Engineer: The target is an AbrB/MazE/SpoVT family DNA-binding domain-containing protein from Candidatus Lokiarchaeota archaeon, possibly one domain of a longer chain. The binder is an 80-residue minibinder.
Target sequence: MKDIVFLSVDSSGVLGFSIKQNVLDTLQLKWKELIEIEIFKEYKGQASFVLLRKIRKFGSSFGVSIPKKLVKELNFKKDESLQVDLRKPS
Starting binder sequence: DESFEVEVETENGGLVELGFDPEDDDITIVVDGRKVSKEIRKVIKNIIKVVKKHPNDKKAIKKVLKKAAKEIAEILKELQ

A model of the two together, with the target as the first chain:
Amino acid sequence: MKDIVFLSVDSSGVLGFSIKQNVLDTLQLKWKELIEIEIFKEYKGQASFVLLRKIRKFGSSFGVSIPKKLVKELNFKKDESLQVDLRKPS
Amino acid sequence: DESFEVEVETENGGLVELGFDPEDDDITIVVDGRKVSKEIRKVIKNIIKVVKKHPNDKKAIKKVLKKAAKEIAEILKELQ
């Protein structure tokens, strides 16, 4: 599912984004399962890259965190918008 | 060390990064947008399978990620 997400910081201080429950239902994914995220941002000479992240609690809903290494390398910021494609793995 | 990170560069300039941080219950699998071989994709599918079966078993997840890093390294040697 292609979408635009906005990065936020949850109460634990982690940078990530929430995923709406209807998106999780459509993908047949739930808490603690892996979600595949293609992020359309240049990384190491490529126009996009793919993350697999464990779905966690994020604010009052569910979401994913961005790996701390990628936050530093790509300078991800709070309130930044990202173009993504959210998919069920395998 | 409780965490680990392995970065493997493919022959065609692609990248596979595997990481585990047990303090945050964080699994990182990064595959850049370049074509990744079918053999490496099979290794990644096995990681997904283990995490699906044992989502709270940090030792099993760490073990499968370490094994996957070795398998990917071996696959890349054979492609050279």
What does the target's site look like?

Analyst: It is mostly two stretches of strand, K32 to E38 and F49 to R56, with a short helix, K68 to E73, alongside. Greasy residues such as L34, V50 and L52 sit among many charged ones: K44, R53, K54, R56 and K69 are positive, while E33, E36, E38 and E73 are negative. A binder here meets both oily patches and charge.

Engineer: How far can the answers be trusted?

Analyst: The structures are computed models, and whether a swap helps, hurts or leaves binding alone is likewise a calculation, not a measurement. Whether any of these designs really binds is unknown.

Engineer: Start with I27→V/D32→P, both on the binder's third strand. How is this variant predicted to alter the way the binder recognises the target?

Analyst: Predicted recognition improves by a large margin, so both swaps carry forward into the template. The starting binder has no dependable modelled placement, so there are no old contacts to compare. In the variant, V27 packs against the target's L34 and K54, and its backbone hydrogen-bonds to R53. P32 only grazes Q46 and S48. A small oily side chain plausibly suits L34, but the swaps came together and the gain can't be divided between them.

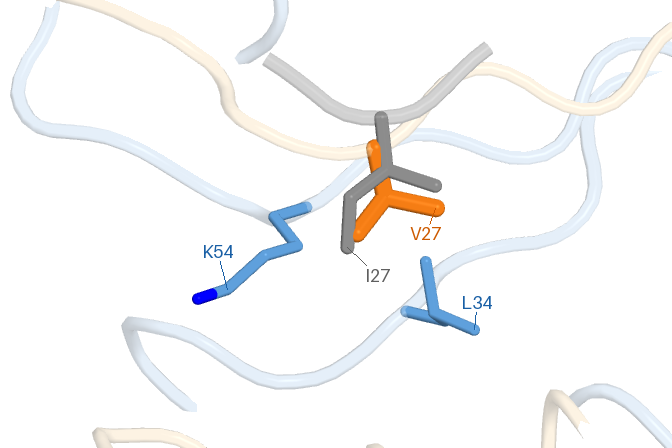
Close-up of I27→V on the binder, with the old side chain in gray, the new one in orange, and target residues L34 and K54 in blue. Dashes in these pictures mark polar contacts in a single prediction; the text counts only contacts that most of the models share.

Engineer: On that template, take T28→A/R34→L, one on the third strand and one in the loop after it. True or false: this variant is predicted to boost the binder's affinity for the target.

Analyst: False; predicted affinity goes down, and by a lot. In the template, T28 hydrogen-bonds to R53 and packs on R53 and P67, while R34 lies against Q46. With both changed, the model no longer settles on a placement. Alanine can't make threonine's side-chain hydrogen bond and leucine has no charge, so lost polar character may be the cause, though the pair doesn't show which loss matters more.

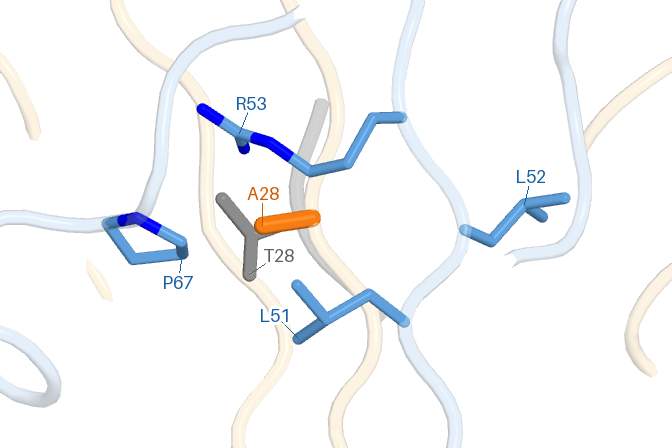
Close-up of T28→A on the binder, with target residues L51, L52, R53 and P67.

Engineer: Now E7→K/V27→I, on the first and third strands. True or false: it strengthens predicted binding to the target.

Analyst: False; predicted binding gets much weaker. E7 forms a salt bridge with K69, although E73, another negative charge, is close by. K7 holds no lasting contact. I27 keeps the backbone hydrogen bond to R53 but loses the packing on L34 and K54. Nearby, D25 trades its salt bridges with R53 and R56 for one with K54, and D26 pairs with R53. A positive charge facing K69 is a likely problem, but this pair alone doesn't isolate it.

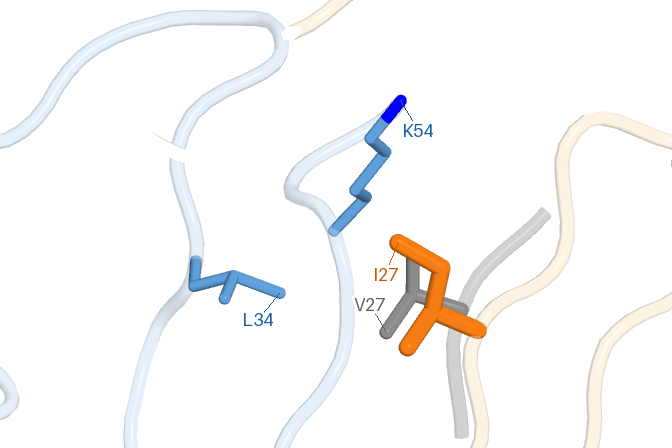
Close-up of V27→I on the binder, with target residues L34 and K54.

Engineer: Categorise I29→V, in the middle of the third strand: affinity-enhancing, affinity-reducing or affinity-neutral, as predicted?

Analyst: Affinity-reducing, by a plain margin in the prediction. Residue 29 pairs backbone to backbone with L52 and packs on its side chain, and valine still does both. What shifts is the neighbouring loop: D25 leaves R53 and R56 for K54, and D26 picks up R53. Valine is smaller than isoleucine, so it may fill the space by L52 less well, but the contacts don't settle the matter.

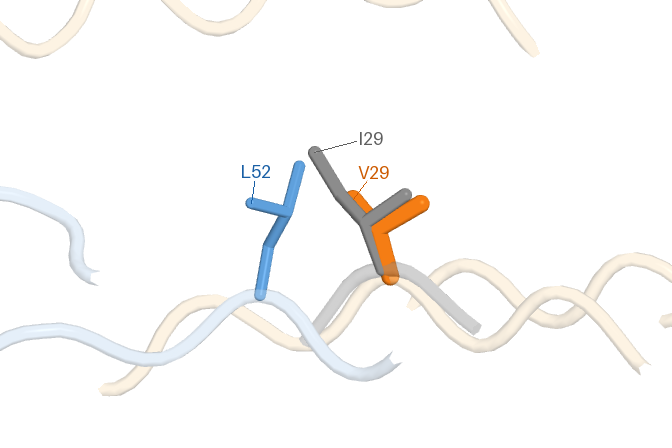
Close-up of I29→V on the binder, with target residue L52.

Engineer: Next is D24→E/V30→F, a loop residue and a third-strand residue. Does it improve predicted binding, or is it a liability?

Analyst: It's a liability, with a large predicted loss. D24 forms a salt bridge with R56, and V30 lightly touches Y43, F49, V50, L51 and L70. The variant has no reliable modelled pose. Both new side chains keep the old character, acidic or oily, but are bigger, so size is a reasonable suspect. The two effects can't be separated.

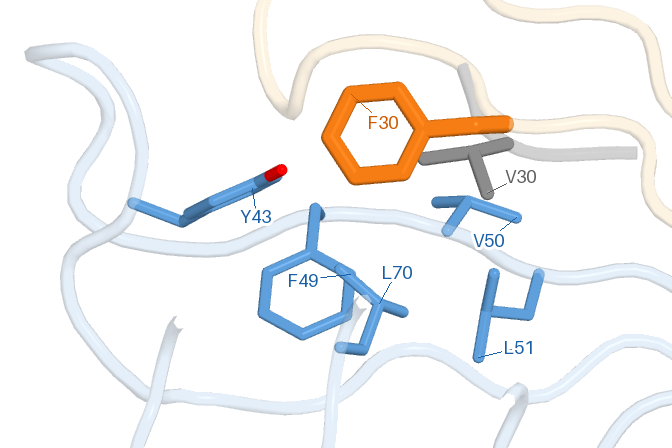
Close-up of V30→F on the binder, with target residues Y43, F49, V50, L51 and L70.

Engineer: Summarise the predicted binding consequence of the E7→D variant.

Analyst: Reduced predicted binding, by a plain margin. Aspartate keeps the negative charge of E7, yet the salt bridge with K69 disappears and D7 finds no stable partner. D25 also loses its salt bridge with R56. New packing of P32 on K44 and R34 on E38 doesn't make up for this in the prediction. The likely reason is reach: aspartate's side chain is shorter than glutamate's.

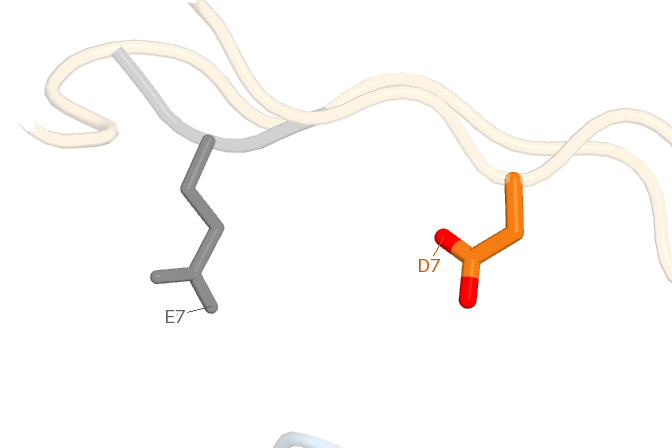
Close-up of E7→D, with the old binder laid onto the new pose and no target residue near enough to be drawn.

Engineer: How is E5→R/I29→Q, on the first and third strands, predicted to alter the way the binder recognises the target?

Analyst: Predicted recognition worsens sharply. In the template, E5 just brushes K69, while I29 packs on L52 and pairs with its backbone. Afterwards the model finds no trustworthy pose. Arginine brings positive charge towards K69, and glutamine puts a polar side chain against oily L52. Either could hurt, and the pair can't say which does.

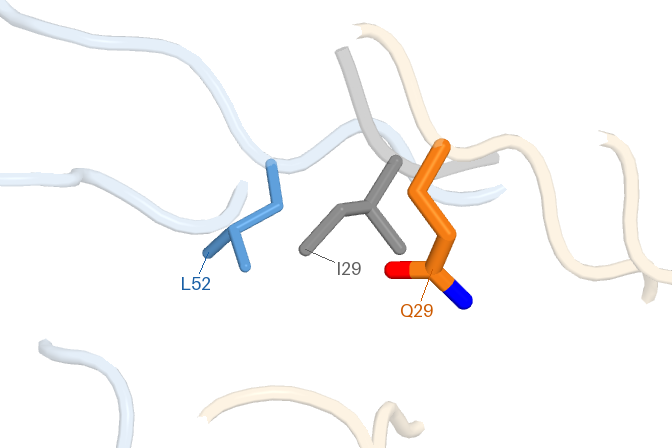
Close-up of I29→Q on the binder, with target residue L52.

Engineer: True or false: V30→A/I61→V, on the third strand and the second helix, is predicted to boost the binder's affinity for the target.

Analyst: False; predicted affinity falls a long way. V30 makes light contact with Y43, F49, V50, L51 and L70, and I61 barely reaches K54. Neither contact can be read in the variant, which has no well-defined placement. Both swaps trim oily bulk, which may leave the fit too loose, but the share owed to each is unknown.

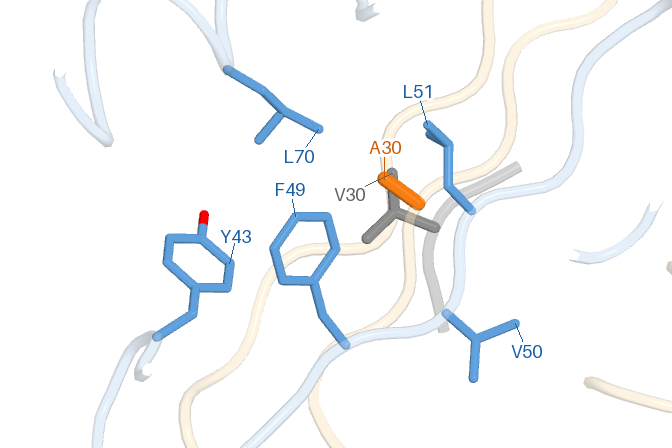
Close-up of V30→A on the binder, with target residues Y43, F49, V50, L51 and L70.

Engineer: True or false: E17→Y/P55→D, on the second strand and in a loop between the helices, strengthens predicted binding to the target.

Analyst: False; predicted binding gets far weaker. E17 forms a salt bridge with K69, and the backbone of P55 hydrogen-bonds to K54. The variant's placement is too uncertain to show what replaces them. Tyrosine has no negative charge to offer K69, which may be part of the loss. The contacts don't show what D55 contributes.

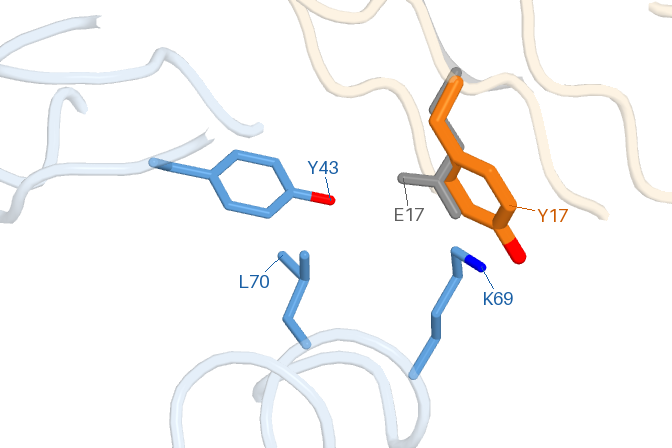
Close-up of E17→Y on the binder, with target residues Y43, K69 and L70.

Engineer: Categorise E7→K, this time alone: affinity-enhancing, affinity-reducing or affinity-neutral, as predicted?

Analyst: Affinity-reducing, and strongly so in the prediction. The template's E7 pairs with K69 despite E73 nearby; with lysine, no dependable pose remains. This isolates the charge reversal: it is enough on its own for a large predicted loss, probably because lysine and K69 repel. It leaves open whether V27→I added any harm in the earlier pair.

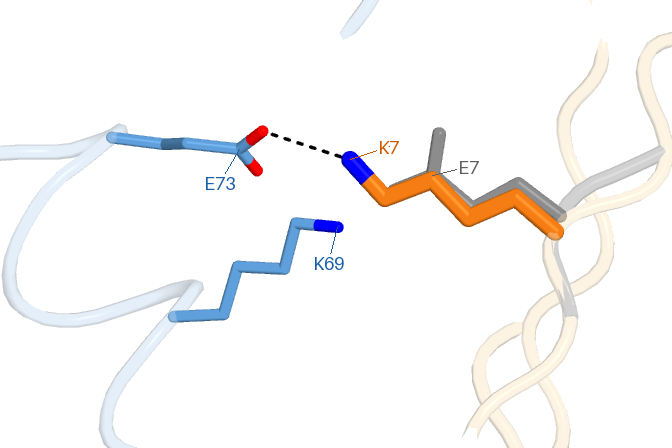
Close-up of E7→K on the binder, with target residues K69 and E73.

Engineer: Does D25→E, in the loop before the third strand, improve predicted binding, or is it a liability?

Analyst: It's a liability, with a large predicted drop. D25 is a busy residue: it packs on R53 and R56, forms salt bridges with both, and hydrogen-bonds to S65. With glutamate the model loses a firm placement. The charge is unchanged, so the extra length is the likely trouble in a spot where one short acid serves several partners.

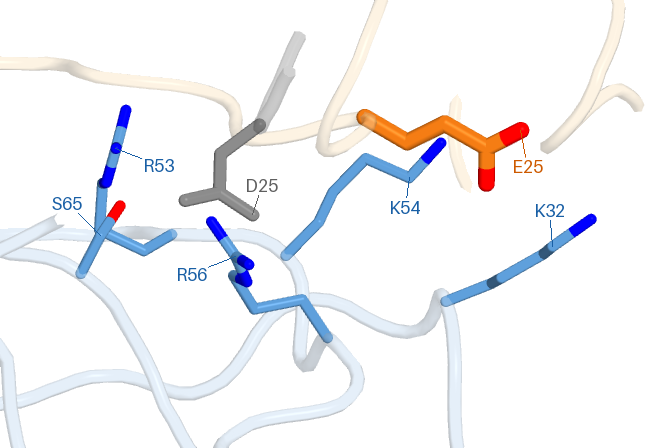
Close-up of D25→E, with the variant laid onto the earlier design's pose and target residues K32, R53, K54, R56 and S65.

Engineer: Summarise the predicted binding consequence of the V31→I variant, again on the third strand.

Analyst: Enhanced predicted binding, by a large margin, so I31 joins V27 and P32 in the template. Residue 31 keeps its backbone pairing with V50, though the side-chain packing on V50 is no longer seen. The visible gains are at D24, which now makes a salt bridge and a backbone hydrogen bond to R53, while its side chain hydrogen-bonds to the backbone of K68. D25 loses packing on R53, and V27 loses packing on K54. Isoleucine's added oily bulk may help indirectly, but its own contacts don't explain the gain.

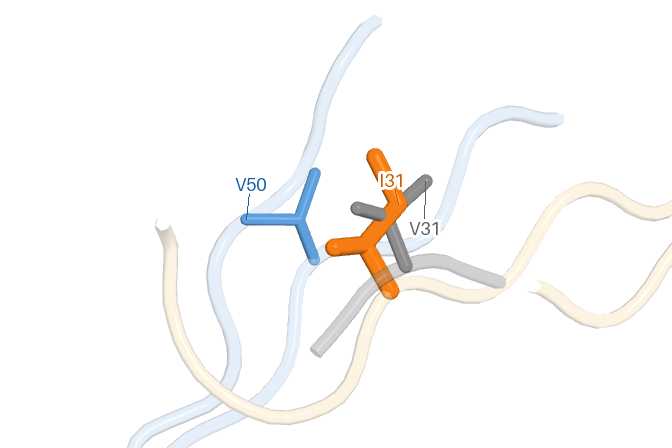
Close-up of V31→I on the binder, with target residue V50.

Engineer: On the updated template, how is E7→T/K52→R, on the first strand and first helix, predicted to alter the way the binder recognises the target?

Analyst: Predicted recognition is essentially unchanged, and the template stays as it is. E7 now bridges to both K44 and K69, still near E73; T7 only skims K69. On the helix, K52 packs on E33, whereas R52 forms a salt bridge with it. The new charge pairing may offset the lost one, but the pair can't prove that.

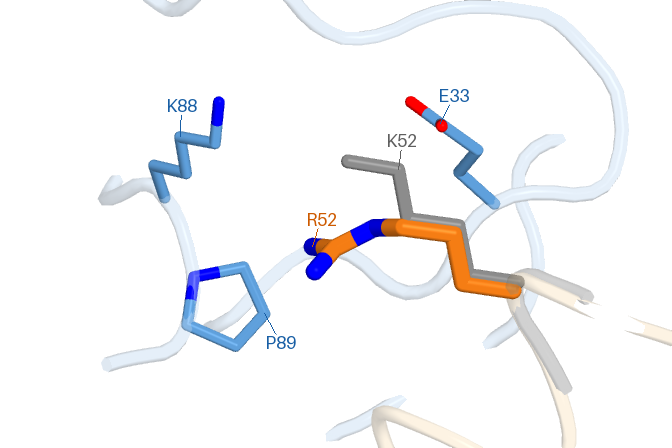
Close-up of K52→R on the binder, with target residues E33, K88 and P89.

Engineer: True or false: E17→D/I29→V, on the second and third strands, is predicted to boost the binder's affinity for the target.

Analyst: False; predicted affinity drops heavily. In this template E17 hydrogen-bonds to Y43, packs on it and bridges to K44, with E73 close by. D17 gives that up for a salt bridge with K69. V29 keeps both contacts with L52. D24 loses its hydrogen bonds to R53 and K68 and its packing on K68, gaining a salt bridge with R56; E5 now packs on K69 and V30 on L70. Aspartate's shorter reach may cost the Y43 contact. I29→V alone also looked unfavourable on the earlier template, so the blame can't be assigned.

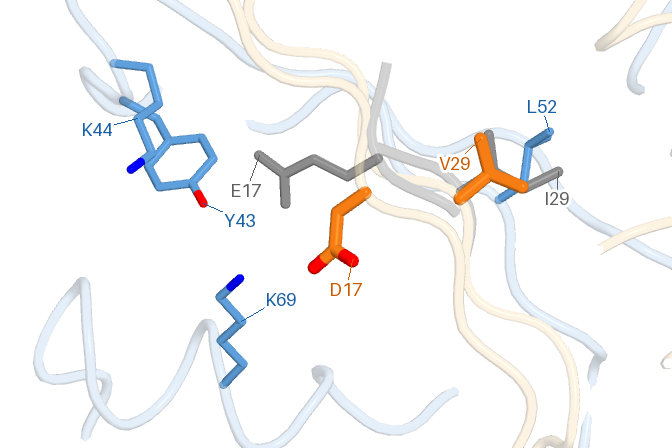
Close-up of E17→D/I29→V on the binder, with target residues Y43, K44, L52 and K69.

Engineer: True or false: R34→K, in the loop after the third strand, strengthens predicted binding to the target.

Analyst: False; predicted binding gets much weaker. R34 packs on E38 and forms a salt bridge with it; K34 keeps only the packing. Other contacts go too: E7 with K44, E17 against Y43, and D24's backbone hydrogen bond to R53. D25 now bridges to K54, and D26 packs on and bridges to R53. Lysine is also positive, so charge alone isn't enough; arginine's larger, flatter charged group may suit E38 better.

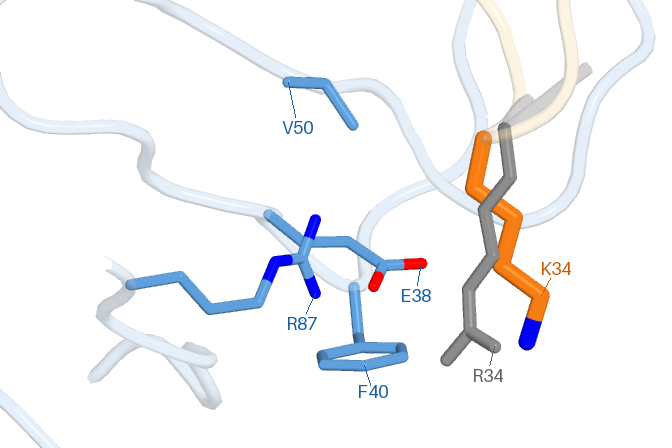
Close-up of R34→K on the binder, with target residues E38, F40, V50 and R87.

Engineer: Categorise N12→K/K45→R, in a loop and on the first helix: affinity-enhancing, affinity-reducing or affinity-neutral, as predicted?

Analyst: Affinity-neutral in the prediction, so neither swap is carried forward. Residue 12 has no lasting target contact before or after. K45 packs on S90; R45 does the same and adds a side-chain hydrogen bond to the backbone of S90. That extra bond brings no visible predicted gain, perhaps because it lies at the end of the target chain.

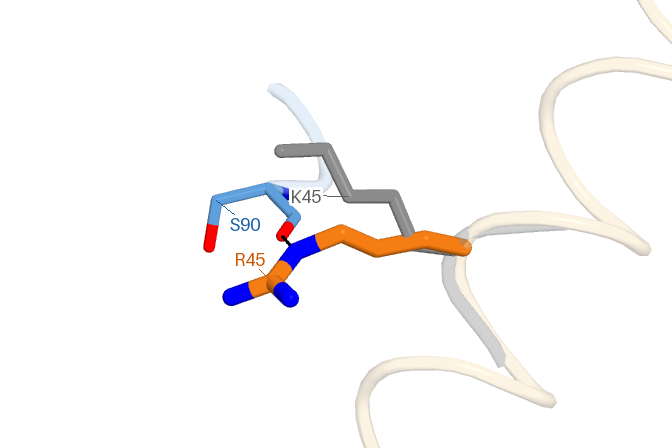
Close-up of K45→R on the binder, with target residue S90.

Engineer: Which design stands as the overall best?

Analyst: The template with I27→V, D32→P and V31→I, predicted to be far better than the start.
Final binder sequence: DESFEVEVETENGGLVELGFDPEDDDVTIVIPGRKVSKEIRKVIKNIIKVVKKHPNDKKAIKKVLKKAAKEIAEILKELQ

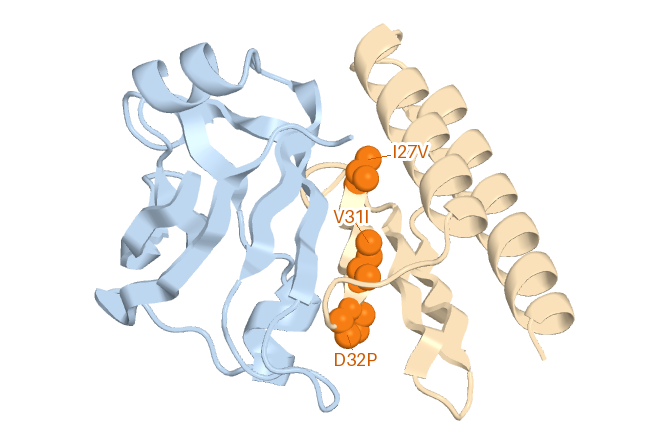
The whole final complex, with the target in pale blue, the binder in pale orange, and the side chains that differ from the start as orange spheres.

Engineer: So what does this target want from a binder?

Analyst: The predictions favor a third strand that pairs with the target's V50 and L52 through the backbone at 31 and 29. Its side chains should be oily and well sized: isoleucine at 29 and 31, valine at 27 and 30. Valine at 29 looks worse even alone. At 30, both a larger and a smaller residue appear in losing pairs, so that lesson is tentative, as is the preference for valine over isoleucine at 27. T28 adds a hydrogen bond to R53, and losing it is a suspected cost.

Around that strand, keep acids facing the target's positive patch: D24, D25 and D26 towards R53, K54 and R56, and E7 and E17 towards K44 and K69. Length matters as well as charge: D25→E and E7→D both look harmful alone. Avoid lysine at 7, though threonine there is tolerated alongside K52→R. At 34, keep arginine for E38, since even lysine is predicted to cost a lot.

The first helix supports the strand, with I48 and V51 packing on L34; neither was varied, so their importance is inferred from contacts alone. K45 and K52 look more forgiving, having accepted arginine in pairs that came out level.